The target was a HicA-family addiction module toxin from Candidatus Thiodiazotropha endoloripes, of which the sequence used may represent only one domain. Its binding site spanned strands, adjoining loops and a helical surface rich in basic residues.

Target sequence: MDYDELVARLEQSGNNTRCNDLKAWLEDAGFNLKQGKGNHFVITHPQIDGFTTGSFDCGHGTNKPVKKPYITKILNHIVKRYEEEIRNYLESKK

The binder was a nanobody of 113 residues, which began as: QVQLQESGGGLVQPGGSLRLSCAASGTILSRYETGWYRQAPGKERELVASIFGDGVPFYAESVEGRFTISRDNVKNTLYLQMNSLKPEDTAMYYCRDFYDGSWGQGTQVTVSS

Backbone model:
Amino acid sequence: MDYDELVARLEQSGNNTRCNDLKAWLEDAGFNLKQGKGNHFVITHPQIDGFTTGSFDCGHGTNKPVKKPYITKILNHIVKRYEEEIRNYLESKK
Amino acid sequence: QVQLQESGGGLVQPGGSLRLSCAASGTILSRYETGWYRQAPGKERELVASIFGDGVPFYAESVEGRFTISRDNVKNTLYLQMNSLKPEDTAMYYCRDFYDGSWGQGTQVTVSS
Repeated sequence: MDYDELVARLEQSGNNTRCNDLKAWLEDAGFNLKQGKGNHFVITHPQIDGFTTGSFDCGHGTNKPVKKPYITKILNHIVKRYEEEIRNYLESKK
Repeated sequence: QVQLQESGGGLVQPGGSLRLSCAASGTILSRYETGWYRQAPGKERELVASIFGDGVPFYAESVEGRFTISRDNVKNTLYLQMNSLKPEDTAMYYCRDFYDGSWGQGTQVTVSS
């Protein structure tokens, strides 16, 4: 998966992004997901100095949709904010 | 150990204002995303507003333009200014430390005529 594909998936998701899909997309882009209490996940990226952590909640149950405010937040304040770093990470995996 | 104490809730008429506070200890609010959630009876908790470590805010669509999140890094305190309150804003309001997902005890906001 490349950076432009990641952005396109998040932009198209609305309320349809499933928890497991979001986790997989973020992990493929080099993010680590720390599970906090309950269905809370903290997003870190070991390859980005000074990364400002973000988070999201999955719905209660198996593979529930992630609510749109989290998708919008992740897209605009994490994925787009660190575009160059994510592109560099994905290129380095080749 | 993270401890979060909300205050500032109460009963207010529609169109009124309230300011919520969340005093934190055992964490540094400016290091991580922190925010406010709310839970109305019979509903799941929902994100209302958050603020990133660098001060950039995020608002749920239902409150944008009416609520303002802020942080005082010296006092290690998170605030939520709520203006133009509506009956649908009635809920228990919680602050949350996003480092491990710890919750405060909550403060009740009731908007009723």

Both chains are numbered sequentially, without an antibody numbering scheme. All structures and binding outcomes were computed, and none was measured.

In the starting model, binder E33 in CDR1 hydrogen-bonded to target S55 and formed a salt bridge with target K73. In CDR2, F52 and F58 lay against target K73 and H77, while D54 paired with target R81. CDR3 ran past target K34, K37 and H40, with binder R96 reaching target D57, and the framework covered target Y70.

The first trial introduced E33Q+G53Y, after which the modelled interface was plausibly less stable. Binder E33 had engaged target S55 and K73, whereas G53 in CDR2 only grazed target T52. The variant could not be placed reliably. Glutamine cannot form a salt bridge, and tyrosine may have crowded the loop, but these effects were not separated.

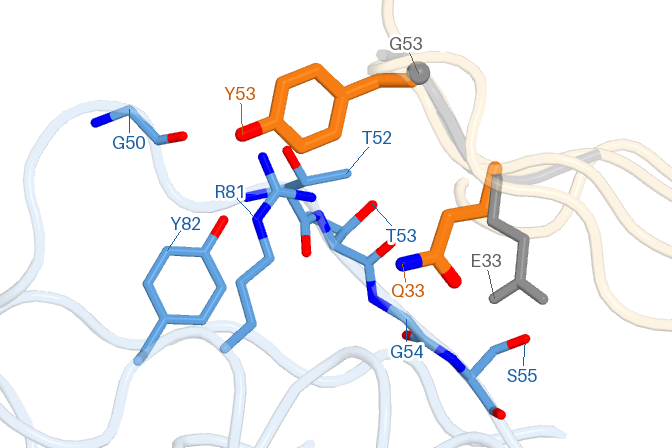
E33Q+G53Y laid onto the earlier pose near target T52, T53 and S55, with old side chains gray, new ones orange and target residues blue. In every panel, a dashed line is a polar contact in that particular model; a bond that most other predictions lack is treated as absent in the text.

For Y32K+D100I, the predicted verdict was impaired binding. Binder Y32 had rested on target T53, and the backbone of D100 had bonded to that of target K37. No dependable pose emerged. Adding a positive charge and removing a negative one may both have suited this basic surface poorly.

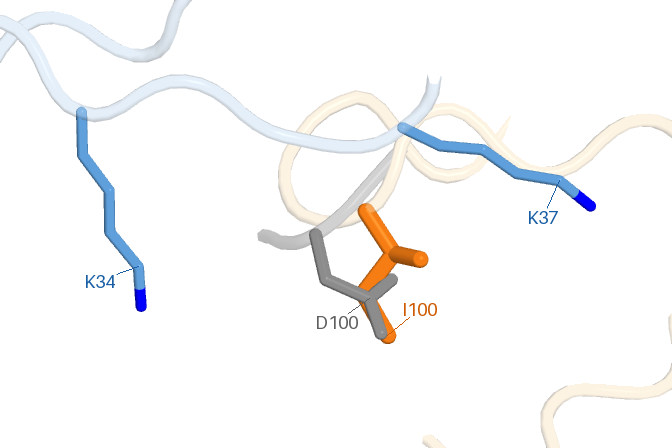
D100I beside target K34 and K37.

In the P57T+F98G variant, the binder's computed hold on the target was stronger. Binder position 57 in CDR2 remained at the fringe of target H77. In CDR3, F98 had packed against target H40 and S55, with a backbone hydrogen bond to H40, whereas glycine only brushed target H40 and V42. Binder E33 gained packing on target G54, and Y37 lost its bond to target Y70. These contacts hardly explained the gain, although either mutation might have relaxed its loop. Both were carried forward.

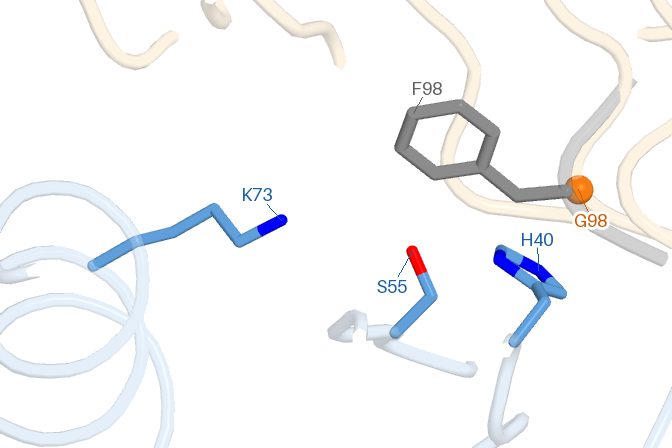
F98G with target H40, S55 and K73.

With E33Y, predicted binding weakened sharply. The binder's glutamate had joined the backbone and side chain of target S55 to the charge of target K73, and with tyrosine no convincing complex was obtained. This single mutation suggested that the pocket needed a compact, negatively charged hydrogen-bond acceptor.

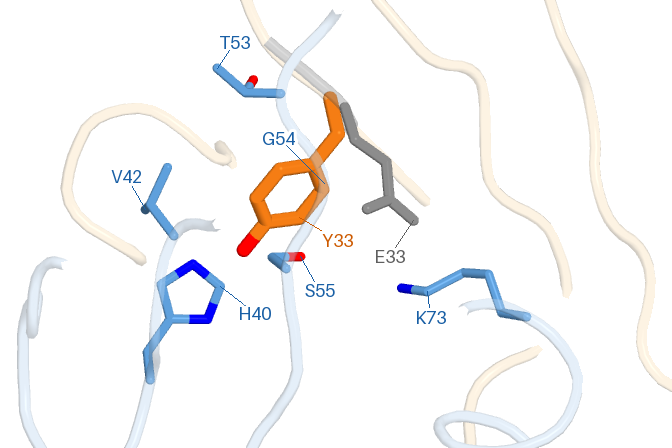
E33Y laid onto the earlier pose, near target T53, G54, S55 and K73.

Following R96N, the binder was expected to bind more tightly. Asparagine kept the hydrogen bond and packing with target H40 but surrendered the salt bridge to target D57. Framework Y37 now packed on target H40 and bonded to target S55, and binder E33 gained a backbone bond to target T52, although contacts with target K37 and Y32's packing on target T53 were lost. The shorter side chain probably let the framework settle closer. This became the best design so far.

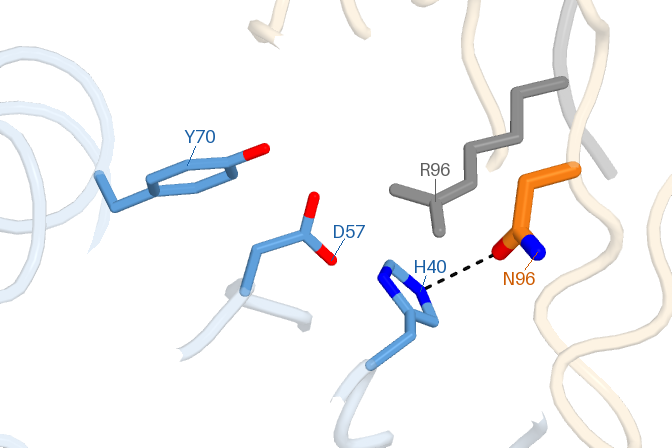
R96N with target H40, D57 and Y70.

Predicted affinity for the S50E+N96S variant fell steeply. Binder S50 in CDR2 had scarcely reached target K73, whereas glutamate formed a salt bridge with it and bonded to target S55. Serine at binder position 96, however, lost the bond to target H40, and framework L47 left target K73. That lost bond may have mattered, as may placing a second acid where binder E33 already served the same partners.

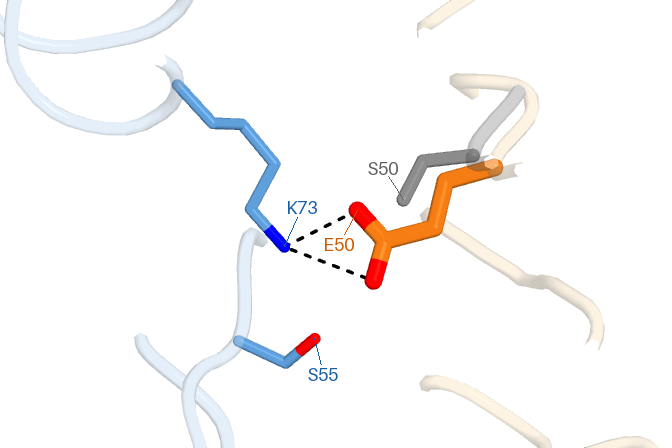
S50E with target S55 and K73.

After E33H+F52T, the modelled interface was plausibly far less stable. The mutations removed the binder's acid at target S55 and K73 together with an aromatic ring covering target K73 and H77. The resulting pose was too uncertain to interpret, and either loss could have been responsible.

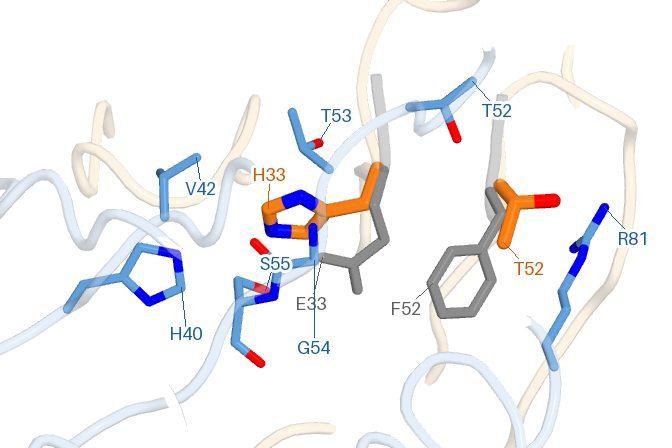
E33H+F52T laid onto the earlier pose, near target T52, T53 and S55.

For Y99Q, the computed verdict was essentially no change. Tyrosine and glutamine at this CDR3 position both made only glancing contact with target K34, so the ring apparently contributed little. The best design so far was retained without the mutation.

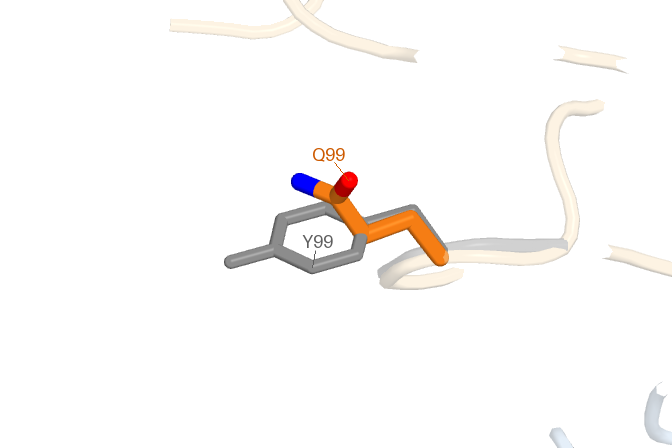
Y99Q, with no target residue close enough to be drawn.

In the G53A+Y99Q variant, the predicted hold on the target was much stronger. Binder G53 had made a backbone hydrogen bond to target T52, and alanine packed against that residue instead, while Q99 remained peripheral. Binder F52 extended its packing to target I78, D100 formed a salt bridge with target K34, and G101 bonded to the backbone of target K37, although E33 lost its backbone bond to target T52. Because Y99Q alone had been neutral, G53A was the likely cause, its methyl group perhaps filling a small gap and steadying CDR2. Both mutations were kept.

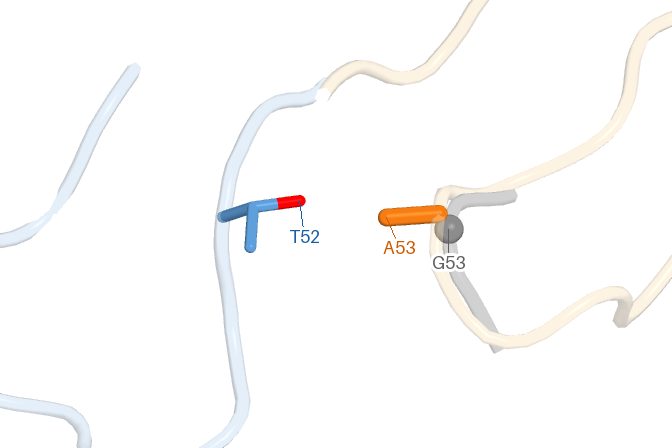
G53A beside target T52.

With G98T, modelled binding weakened. Where the binder's glycine had only skimmed target V42 and T53, threonine packed on both and hydrogen-bonded to T53. Further along CDR3, however, the D100 salt bridge to target K34 and the G101 bond to target K37 disappeared. The branched side chain may have hindered a loop shape that glycine allowed, consistent with the earlier gain when phenylalanine was removed alongside P57T.

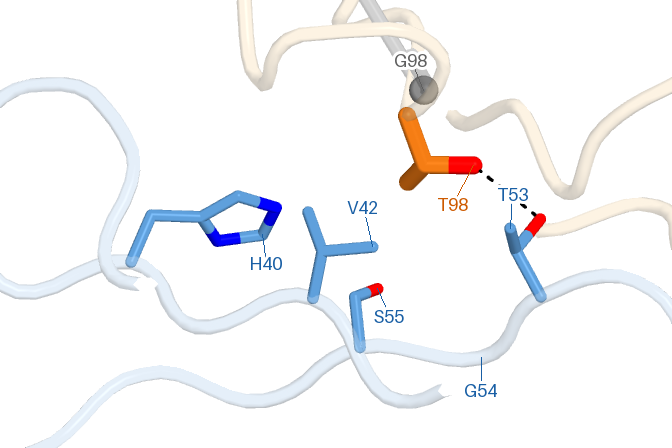
G98T with target H40, V42, T53 and S55.

Following S50T+F52G, the binder was expected to bind far less tightly. Threonine gained packing on target K73, but glycine retained none of the contact that binder F52 had made with target K73, H77 and I78. Binder G101 also lost its bond to target K37. Uncovering the helical surface was a plausible cause, although S50T could have contributed.

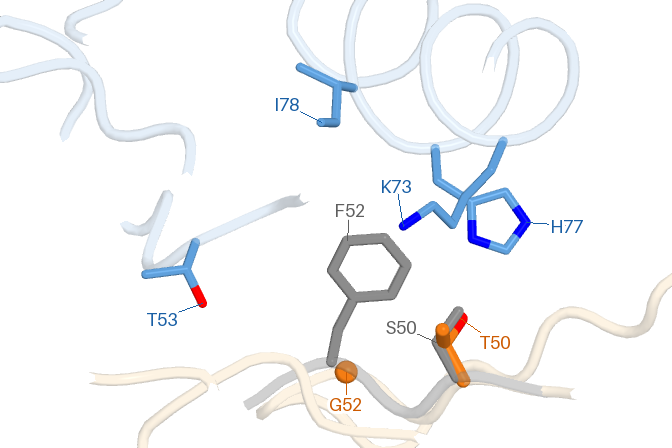
S50T+F52G with target T53, K73, H77 and I78.

Predicted affinity for the T57N+N96D variant went down. Binder position 57 stayed marginal to target H77, while aspartate at position 96 kept the bond to target H40 and added packing there. Framework R45, however, lost its salt bridge with target D57. A new negative charge near that acidic target residue may have been unfavorable, though it was not tested alone.

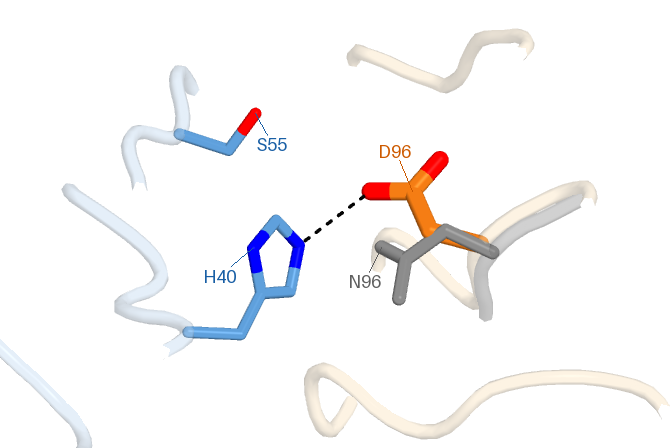
N96D with target H40 and S55.

The modelled interface after F58L+G101A was plausibly much less stable. Binder F58 had spanned target P69, T72, K73 and H77, of which leucine reached only K73 and H77. Alanine at position 101 lost the backbone bond to target K37 and made only faint contacts nearby. Binder L47 and F52 also lost some packing. Both a smaller cover for the helix and a less flexible CDR3 could have been costly.

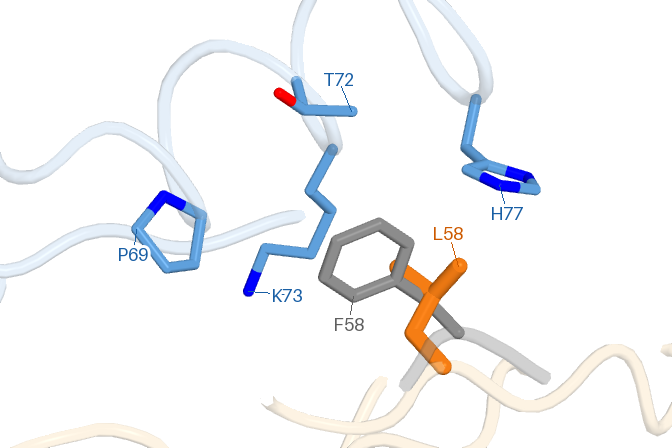
F58L with target P69, T72, K73 and H77.

When N96R+D100E was introduced, the predicted verdict was severe impairment. Arginine kept the bond to target H40 and regained its salt bridge with target D57, but framework R45 lost its own bridge to D57, Y37 left target H40, and E33 lost a backbone bond to target T53. Glutamate at binder position 100 exchanged the salt bridge with target K34 for contacts with target K37. Arginine thus seemed to displace framework contacts, although D100E may have shared responsibility.

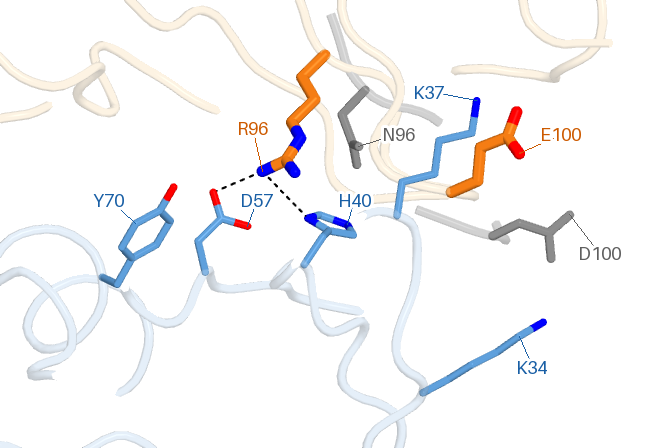
N96R+D100E with target K34, K37, H40 and D57.

In the N96R+Q99F variant, the computed hold was much weaker. Binder position 99 merely shifted its light contact from target K34 to V42. Arginine again paired with target D57, and the same contacts of binder E33, Y37 and R45 were lost, despite a new salt bridge between framework E44 and target K67. This repetition, together with the earlier gain from R96N alone, implicated the arginine.

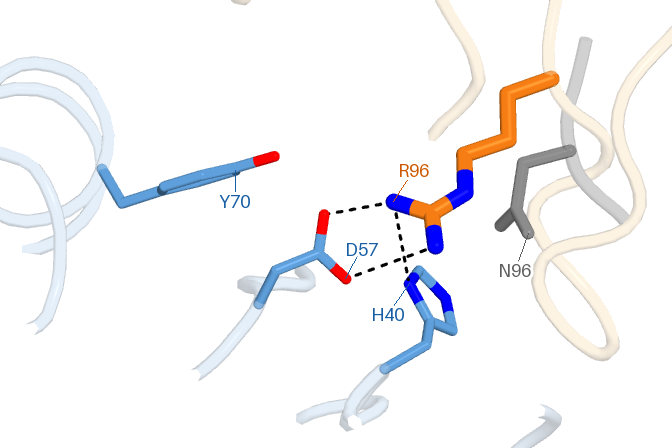
N96R with target H40, D57 and Y70.

With R31Y+S50F, predicted binding weakened greatly. Binder R31 in CDR1 had been at the edge of target T52, and S50 at the edge of target K73. The variant had no trustworthy placement. A phenyl ring may not have fitted beside target K73, but an effect of R31Y could not be excluded.

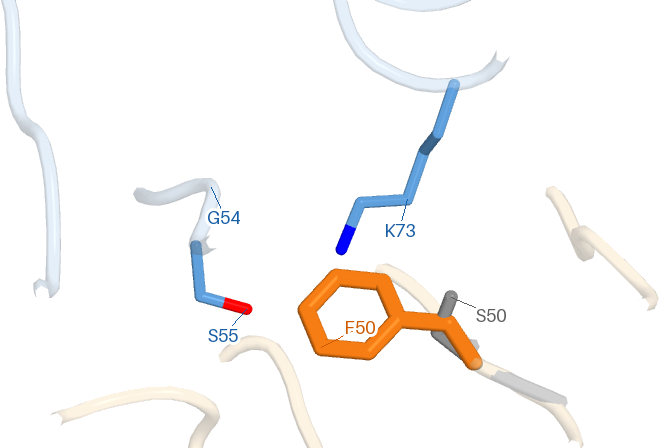
S50F laid onto the earlier pose, near target G54, S55 and K73.

Following N96K+S102G, the binder was expected to bind less tightly. Binder position 102 remained only loosely in touch with target K37. Lysine, like arginine, bonded to target H40 and bridged to target D57, and the same contacts of binder E33, Y37 and R45 disappeared. A long, positive side chain at position 96 again appeared to compete with the framework.

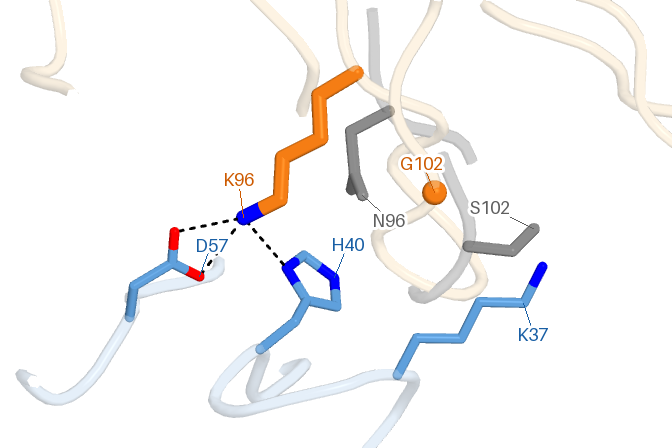
N96K+S102G with target K37, H40 and D57.

Predicted affinity for the Q99D+G101M variant dropped markedly. Binder position 99 went from slight contact with target K34 to a backbone hydrogen bond. Methionine packed on target G36, H40 and V42, but the backbone bond from position 101 to target K37 was lost, as was the bond from binder N96 to target H40. As with alanine, a side chain here may have pushed CDR3 out of position, although neither substitution was tested alone.

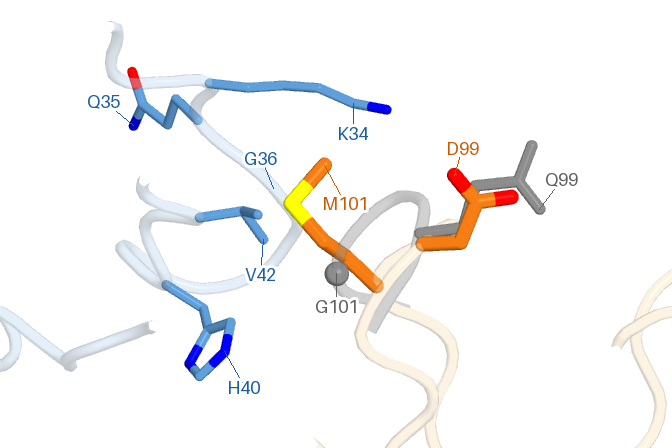
Q99D+G101M with target K34, G36, H40 and V42.

After S50A, the modelled interface was plausibly far less stable. Serine and alanine were both only marginally in contact with target K73, so direct contacts did not explain the result. Elsewhere, binder F52 lost target I78, D100 lost target K34, and G101 lost target K37. The serine hydroxyl may have supported the binder's own shape, a role that the larger replacements could also have disturbed.

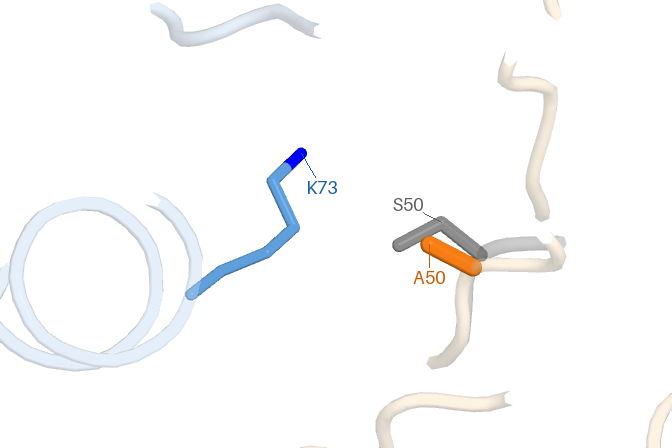
S50A beside target K73.

The best design overall was the one obtained with G53A+Y99Q. It differed from the start by G53A+P57T+R96N+F98G+Y99Q, had a confidently modelled interface, and was predicted to bind far better.

Final sequence: QVQLQESGGGLVQPGGSLRLSCAASGTILSRYETGWYRQAPGKERELVASIFADGVTFYAESVEGRFTISRDNVKNTLYLQMNSLKPEDTAMYYCNDGQDGSWGQGTQVTVSS

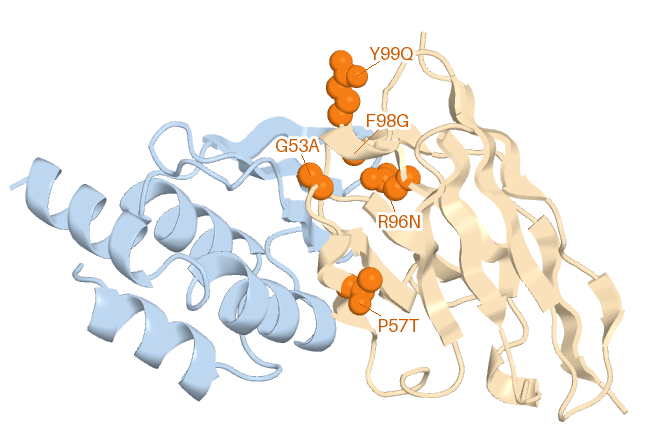
The whole final complex, with the target pale blue, the binder pale orange and side chains that differ from the start as orange spheres.

The predictions favored an interface built on binder E33, whose acid engaged target S55 and K73, and on the aromatic F52 and F58, which covered the target surface from P69 to I78. Framework Y37, L47 and W103 packed around target H40 and Y70, while E44 engaged target H60. Binder D54, D100 and R45 supplied complementary charges for target R81, K34 and D57, respectively. Around these contacts, small side chains were preferred: serine at binder position 50, alanine at 53 against target T52, neutral asparagine at 96 bonded to target H40, and glycine at 98 and probably at 101, where the backbone met target K37. Position 99 accepted tyrosine or glutamine.

The predictions disfavored replacing E33 or S50, shrinking either phenylalanine, placing a charge at position 96, and adding bulk at the CDR3 glycines, although several of these preferences rested on paired mutations. A new salt bridge or extra packing generally brought no predicted benefit when it came at the expense of contacts elsewhere in the interface.